# Designing a nanobody against an HTH CENPB-type domain

Our target is an HTH CENPB-type domain-containing protein from Bacteroidota.

Target sequence: MAIPTNITREHVLRAIQRVDREGIPPRRNSRKWFLEYDKELYPVKLLISWANEFANGEELDSDPNVFILDMARKYLESLDFTIVNIALTKH

Starting nanobody, numbered sequentially along the chain: QLQLVESGGGLVQAGGSLRLSCTASGSNYIMGWFRQGPGKEREFVAVIGSRGIFIYYVDSVKGRFTISRDNAKNTLYLQMNSLKSEDTAVYYCAAIEPLTGSPEYYWGKGTRVTVSS

In silico complex, binder last:
Amino acid sequence: MAIPTNITREHVLRAIQRVDREGIPPRRNSRKWFLEYDKELYPVKLLISWANEFANGEELDSDPNVFILDMARKYLESLDFTIVNIALTKH
Amino acid sequence: QLQLVESGGGLVQAGGSLRLSCTASGSNYIMGWFRQGPGKEREFVAVIGSRGIFIYYVDSVKGRFTISRDNAKNTLYLQMNSLKSEDTAVYYCAAIEPLTGSPEYYWGKGTRVTVSS
């Protein structure tokens, strides 16, 4: 129950490019936390799942027993990505 | 300096439709709609990425509201169908400056929507 630690920033960028080409599949949207890249938003769990295909040859199963939203957020932050919570507002 | 101007608000009967517009002085922003009902805090309604790839709605409006943008016109839209009295609020256009955690927002002045039963 973990995100493979060999997923790199480049694998995530390739996942971003795939989302740009294909769009976000039904029911693959994240809640609360989104990765921002070049003024666009991406679901954090989807990016980890697809980045694993580039790193390890298969999508990472998005079942919560494999990894959860908070793990995906923290992993992507560790790769120096901007992760935003759209529901939070400042005055 | 970014300027946001909403329009299209008004009085409409429950079950009716309205289309809100927001004209921005620039186009390269993540944008969204928020609303503030009487006696309530401002709440998230919908967000769209700068190229329209990502779209997300609060659950209470899914299937009824559609966010879209026309980048050639620097304009953000909210098509509101099947309106309910609970949708009565001032609707605010927002441009979103992404920061890890809570983003910064640039707000319009708002446009009032009143849904009568």

Every structure and effect on binding here is computed rather than measured.

## Around target K39, E40 and L41

We begin with G49N and G101M in the binder. As long as both are included, it is predicted to fall far behind the parent sequence. Binder G49 sits beside target K39 and E40, while G101 makes backbone hydrogen bonds with target I83 and N85. The variant finds no reliable pose. Either site may lack room, and we keep both glycines.

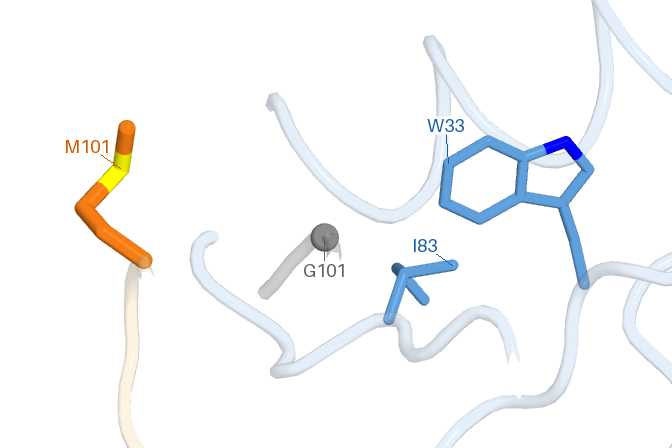
G101M laid onto the earlier pose near target W33 and I83, with the old side chain gray, the new orange and target residues blue. Only one of the repeated predictions is pictured each time, with dashes for its possible hydrogen bonds; only those that persist from model to model count as bonds in the text.

Next come I30Y and I53R. Due to this pair, the predicted interaction is severely undermined. Binder I30 rests against target K39 and L41, and I53 against target D20 and E40. Their larger replacements give no trustworthy pose, and we cannot single out either.

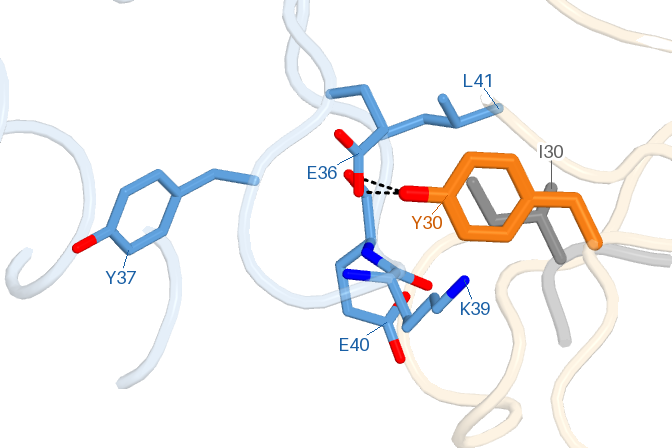
I30Y beside target E36, Y37, K39, E40 and L41.

With G52Y, the binder is expected to bind much as before. Both residues hydrogen-bond to target E40 through their backbone, which may explain why the ring adds nothing. Glycine stays.

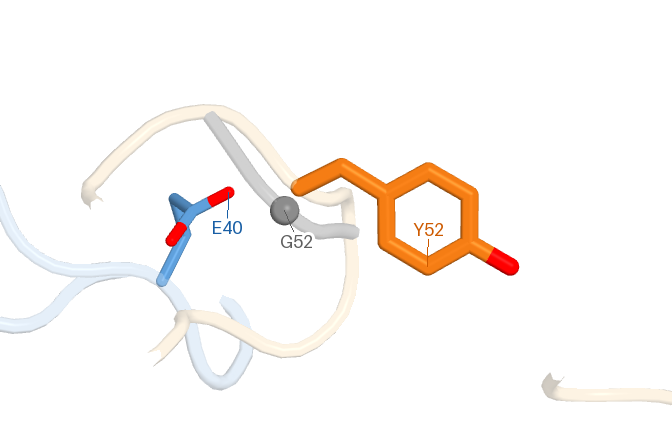
G52Y next to target E40.

## Along target I83, E36 and F34

Now it is T100S we evaluate, and modelled binding is about as tight as the parent sequence's. Threonine's hydrogen bond to the target's I83 backbone disappears, and serine makes no lasting contact. That bond seems dispensable here, but we retain threonine.

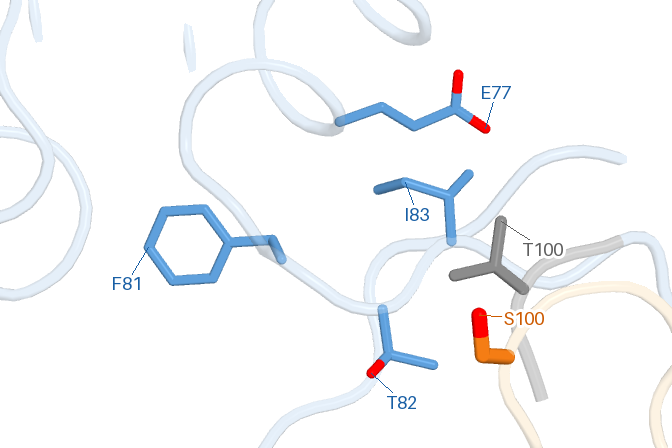
T100S near target E77, F81, T82 and I83.

With P98A and T100S included together, the binder is predicted to track the parent sequence closely. Alanine preserves proline's packing against target E36, while serine only grazes target T82 and I83. Binder G101 also loses its bond to target N85. Neither substitution is kept.

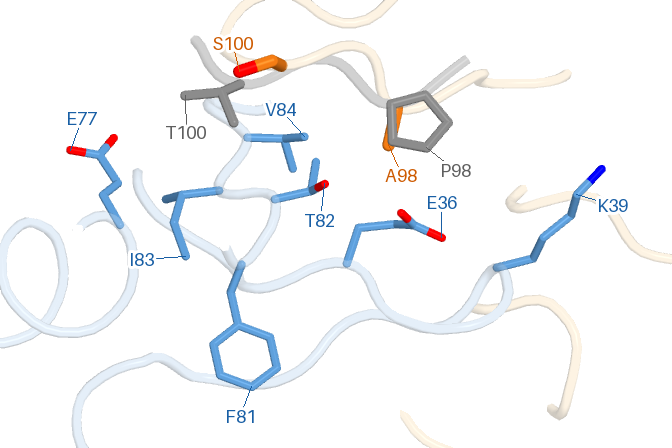
P98A and T100S with target residues including E36, T82 and I83.

Under Y56L, the computed interaction is essentially undisturbed. Tyrosine lies against target F34, whereas leucine merely brushes it and target N29 and S30. The ring appears to contribute little, though the parent sequence stands.

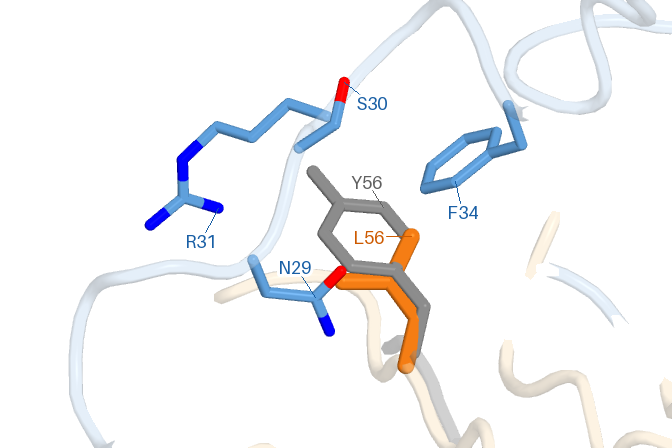
Y56L among target N29, S30, R31 and F34.

## Target K39 and the surface around I86

Introduce S50P and I53H, and the binder is expected to bind less readily. Proline, which has neither an amide hydrogen nor a hydroxyl, loses serine's hydrogen bonds to the target's K39 backbone. Histidine still touches target E40 but gives up isoleucine's backbone bond there and its contact with target D20. Either could be responsible, and both are dropped.

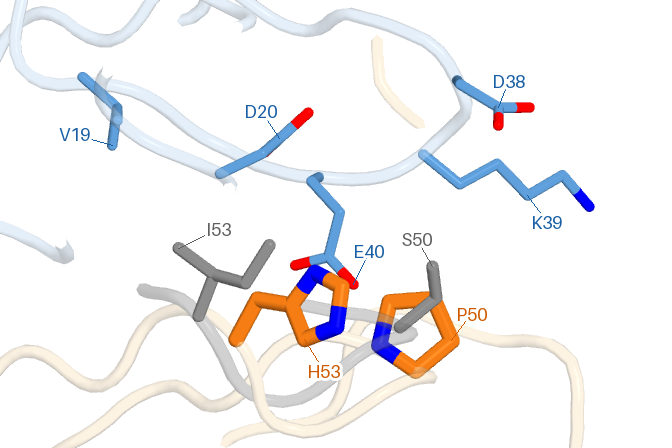
S50P and I53H near target D20, D38, K39 and E40.

Our next pair is I30V and E97R, and the result is a tighter predicted binder. Valine keeps contact with target L41 but leaves K39. Arginine gives up glutamate's salt bridge to target K39 without finding a steady partner. Meanwhile, binder F54 gains packing on target I86, and binder P98 moves from target E36 to L41 and V84. This hydrophobic contact may outweigh the lost polar bonds, though we cannot credit either substitution alone. Both enter the parent sequence.

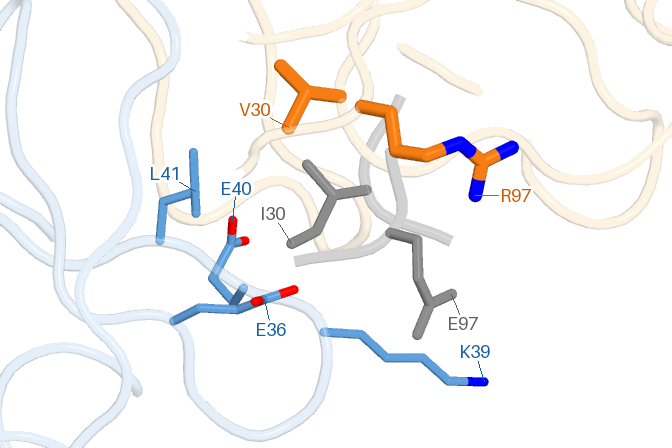
I30V and E97R with target E36, K39, E40 and L41.

As long as it carries P103G, the binder is predicted to underperform this new parent sequence. Proline sits against target I86 and A87, while glycine holds no stable contact. Losing the ring probably costs both packing and loop stiffness, so proline remains.

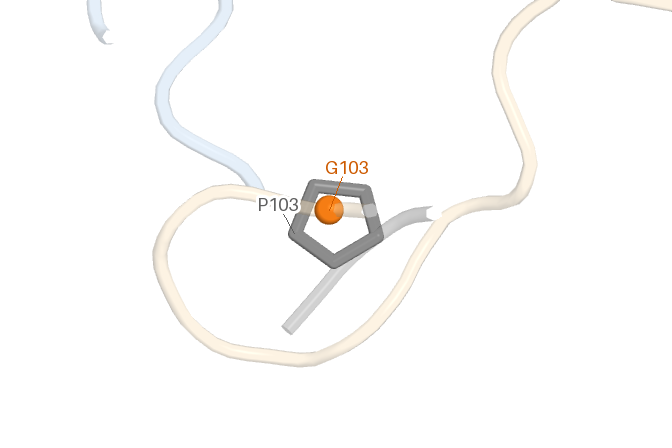
P103G, with the old binder laid onto the new pose.

## Target R31 and the hydrophobic patch at L41

Due to Y56I, the modelled interaction is reinforced. Tyrosine by now touches target N29 and R31. Isoleucine keeps only R31, which binder F44 also comes to touch. Perhaps the compact, branched side chain lets this surface settle closer. Leucine was neutral in an earlier background, so size alone may not explain it. Y56I joins the parent sequence.

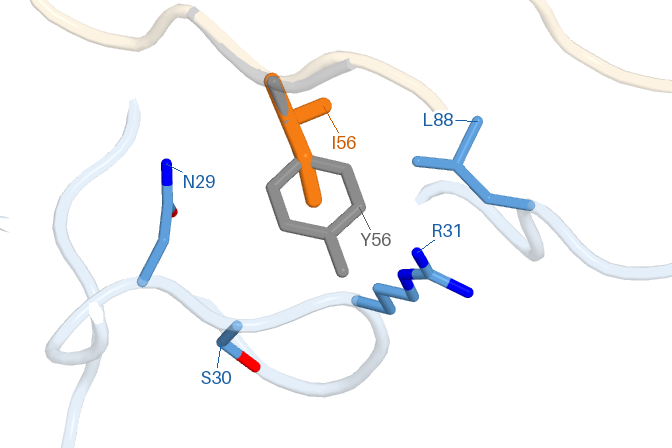
Y56I near target N29, S30, R31 and L88.

Given P98V, the binder is expected to bind far less readily. Proline nestles against target L41, V84 and I86, whereas valine reaches target E36 and V84. Neighbouring binder L99 loses its backbone bond to target N85, suggesting that proline's ring shapes the loop. We keep it.

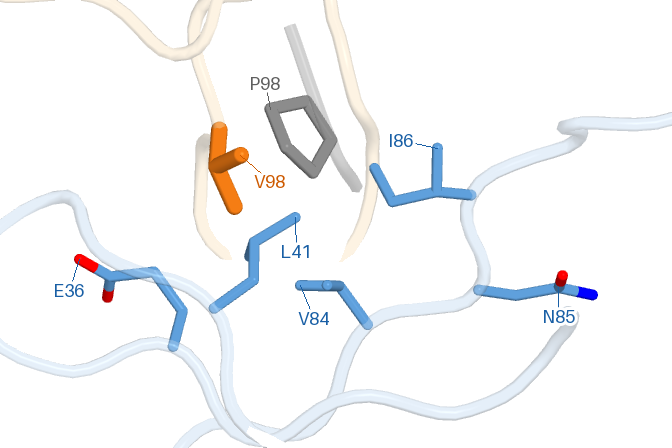
P98V among target E36, L41, V84, N85 and I86.

Now it is F54S under evaluation, and we get a looser predicted binder. Phenylalanine spans target I24, N29, F34, L41 and I86. Serine retains only L41 and adds a backbone bond to target E40 as the pose shifts. That apparently fails to repay the lost packing, and we set it aside.

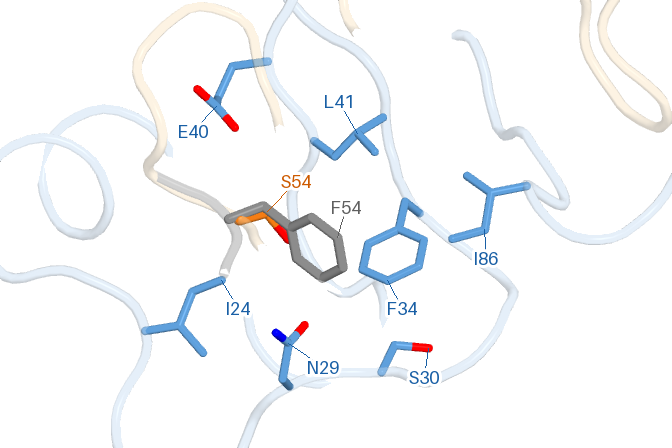
F54S with target residues including I24, N29, F34, L41 and I86.

## Target D20 and the I83 strand

With R51Q included, the binder is predicted to trail the parent sequence. Arginine forms a salt bridge with target D20 and hydrogen bonds with the target's Y42 and D38 backbone. Glutamine keeps only the contacts with target E40. This acidic corner seems to prefer a long, positive side chain, so arginine stays.

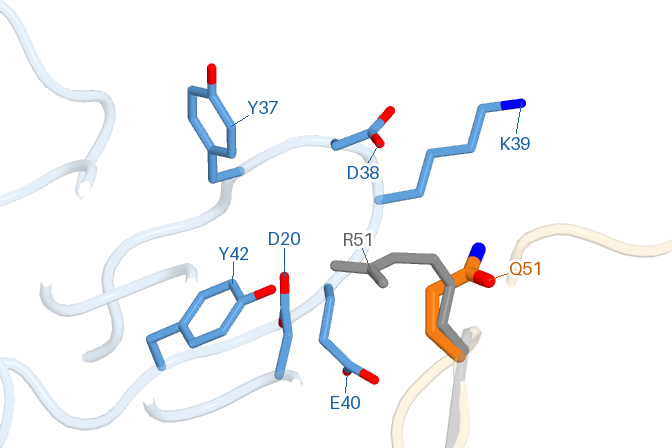
R51Q beside target D20, D38, E40 and Y42.

We return to T100S, now in the current parent sequence, and the computed interaction is badly undermined. Both residues only skim the target around I83 and V84, so local contacts do not explain it. Elsewhere, binder F54, I56 and P103 lose packing on target I86, R31 and A87 respectively, hinting at an indirect effect. We retain threonine.

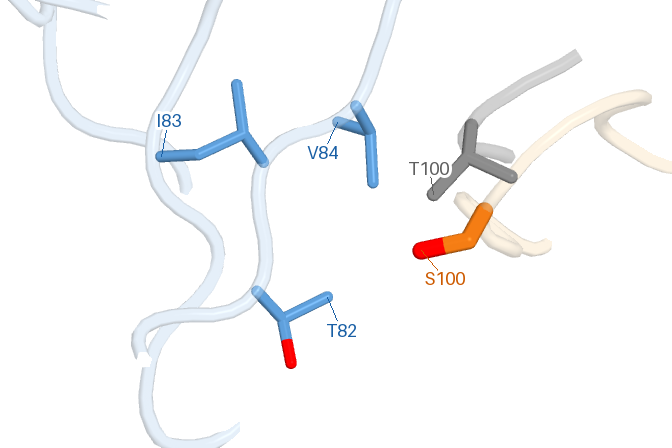
T100S alongside target T82, I83 and V84.

## Target N29 and the strand edges

With F54N, the binder is expected to bind more readily. The pose shifts much as it does with serine, bringing binder V30 against target K39 and E40, and position 54 again bonds to target E40 through its backbone. But asparagine also keeps packing on target I24 and hydrogen-bonds to the target's N29 and L41 backbone. Its longer reach and amide group plausibly make the difference. We carry F54N forward.

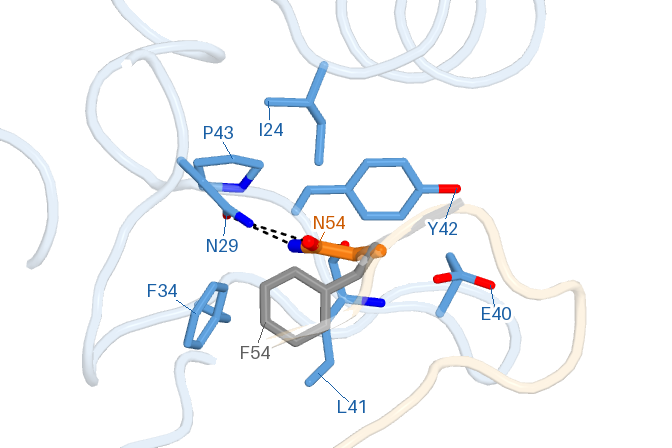
F54N with target residues including I24, N29, E40 and L41.

It is G49Y we examine next, and modelled binding is looser than the parent sequence's. Where glycine scarcely meets target K39 and E40, tyrosine presses on both and on L41. Yet the pose shifts, and binder V30 loses those same K39 and E40 contacts. The ring probably wedges into a close fit, so we discard it.

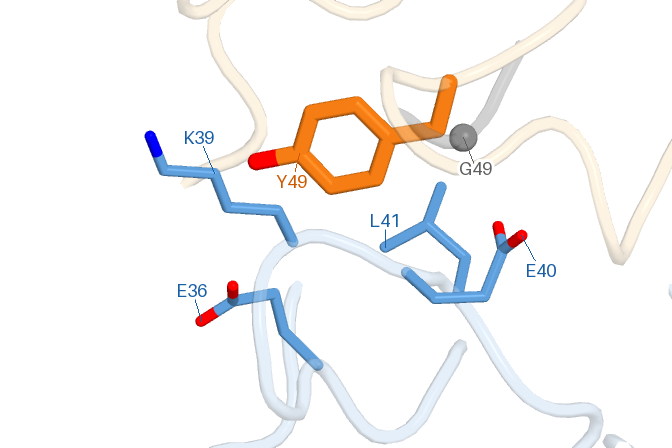
G49Y beside target E36, K39, E40 and L41.

As long as G101V is present, the binder is predicted to lag behind the parent sequence. Glycine's backbone bonds to target I83 and N85 vanish, leaving valine in faint contact with I83. Binder T100 and Y105 lose hydrogen bonds too. A branched side chain likely obstructs the backbone pairing, and glycine stays.

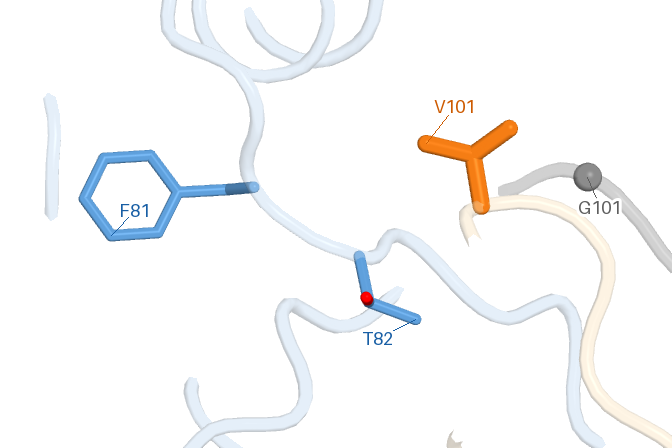
G101V near target F81 and T82, with the old binder laid onto the new pose.

Due to G49K, the predicted interaction is greatly weakened. Lysine lies against target E40 and L41 without forming a salt bridge. Again the pose shifts and binder V30 leaves target K39 and E40. Crowding would fit all the replacements we have seen here, and we keep glycine.

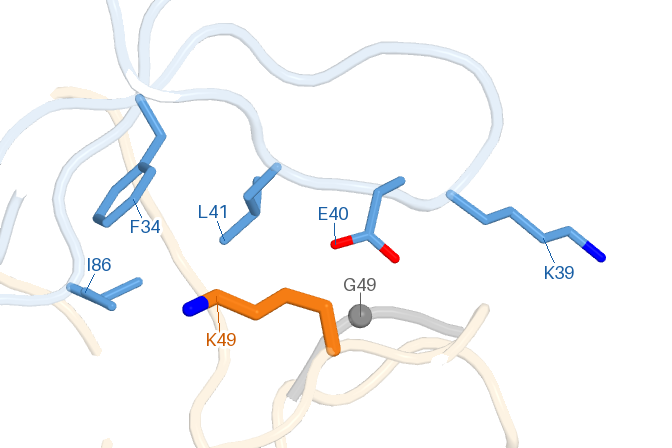
G49K among target F34, K39, E40, L41 and I86.

## The whole interface

The best design carries I30V, F54N, Y56I and E97R. It is predicted to bind far better than the start, with a confidently modelled interface.

Final sequence: QLQLVESGGGLVQAGGSLRLSCTASGSNYVMGWFRQGPGKEREFVAVIGSRGINIIYVDSVKGRFTISRDNAKNTLYLQMNSLKSEDTAVYYCAAIRPLTGSPEYYWGKGTRVTVSS

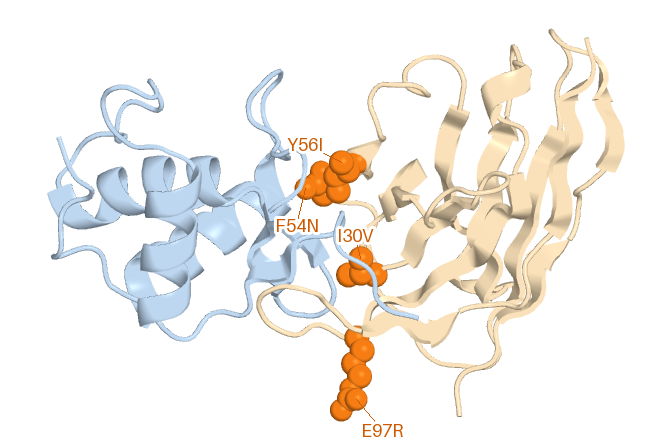
The final complex, with the target pale blue, the binder pale orange and side chains that differ from the start as orange spheres.

So what does this target want? The predictions favor hydrogen bonds along two stretches. At target D38 to Y42, binder S50 and I53 offer backbone bonds, R51 supplies a positive charge for target D38 and nearby D20, and N54 provides an amide within reach of target N29. At target I83 to T89, binder G101 pairs backbone to backbone, and Y105 adds hydrogen bonds and packing.

Around these anchors, the predictions favor prolines at binder positions 98 and 103, threonine at 100, isoleucine at 56, and V30 together with R97. They disfavor side chains at 49 and 101, glutamine at 51 and serine at 54. They also favor rechecking a neutral substitution whenever the parent sequence changes, since T100S is harmless in one background and very costly in another.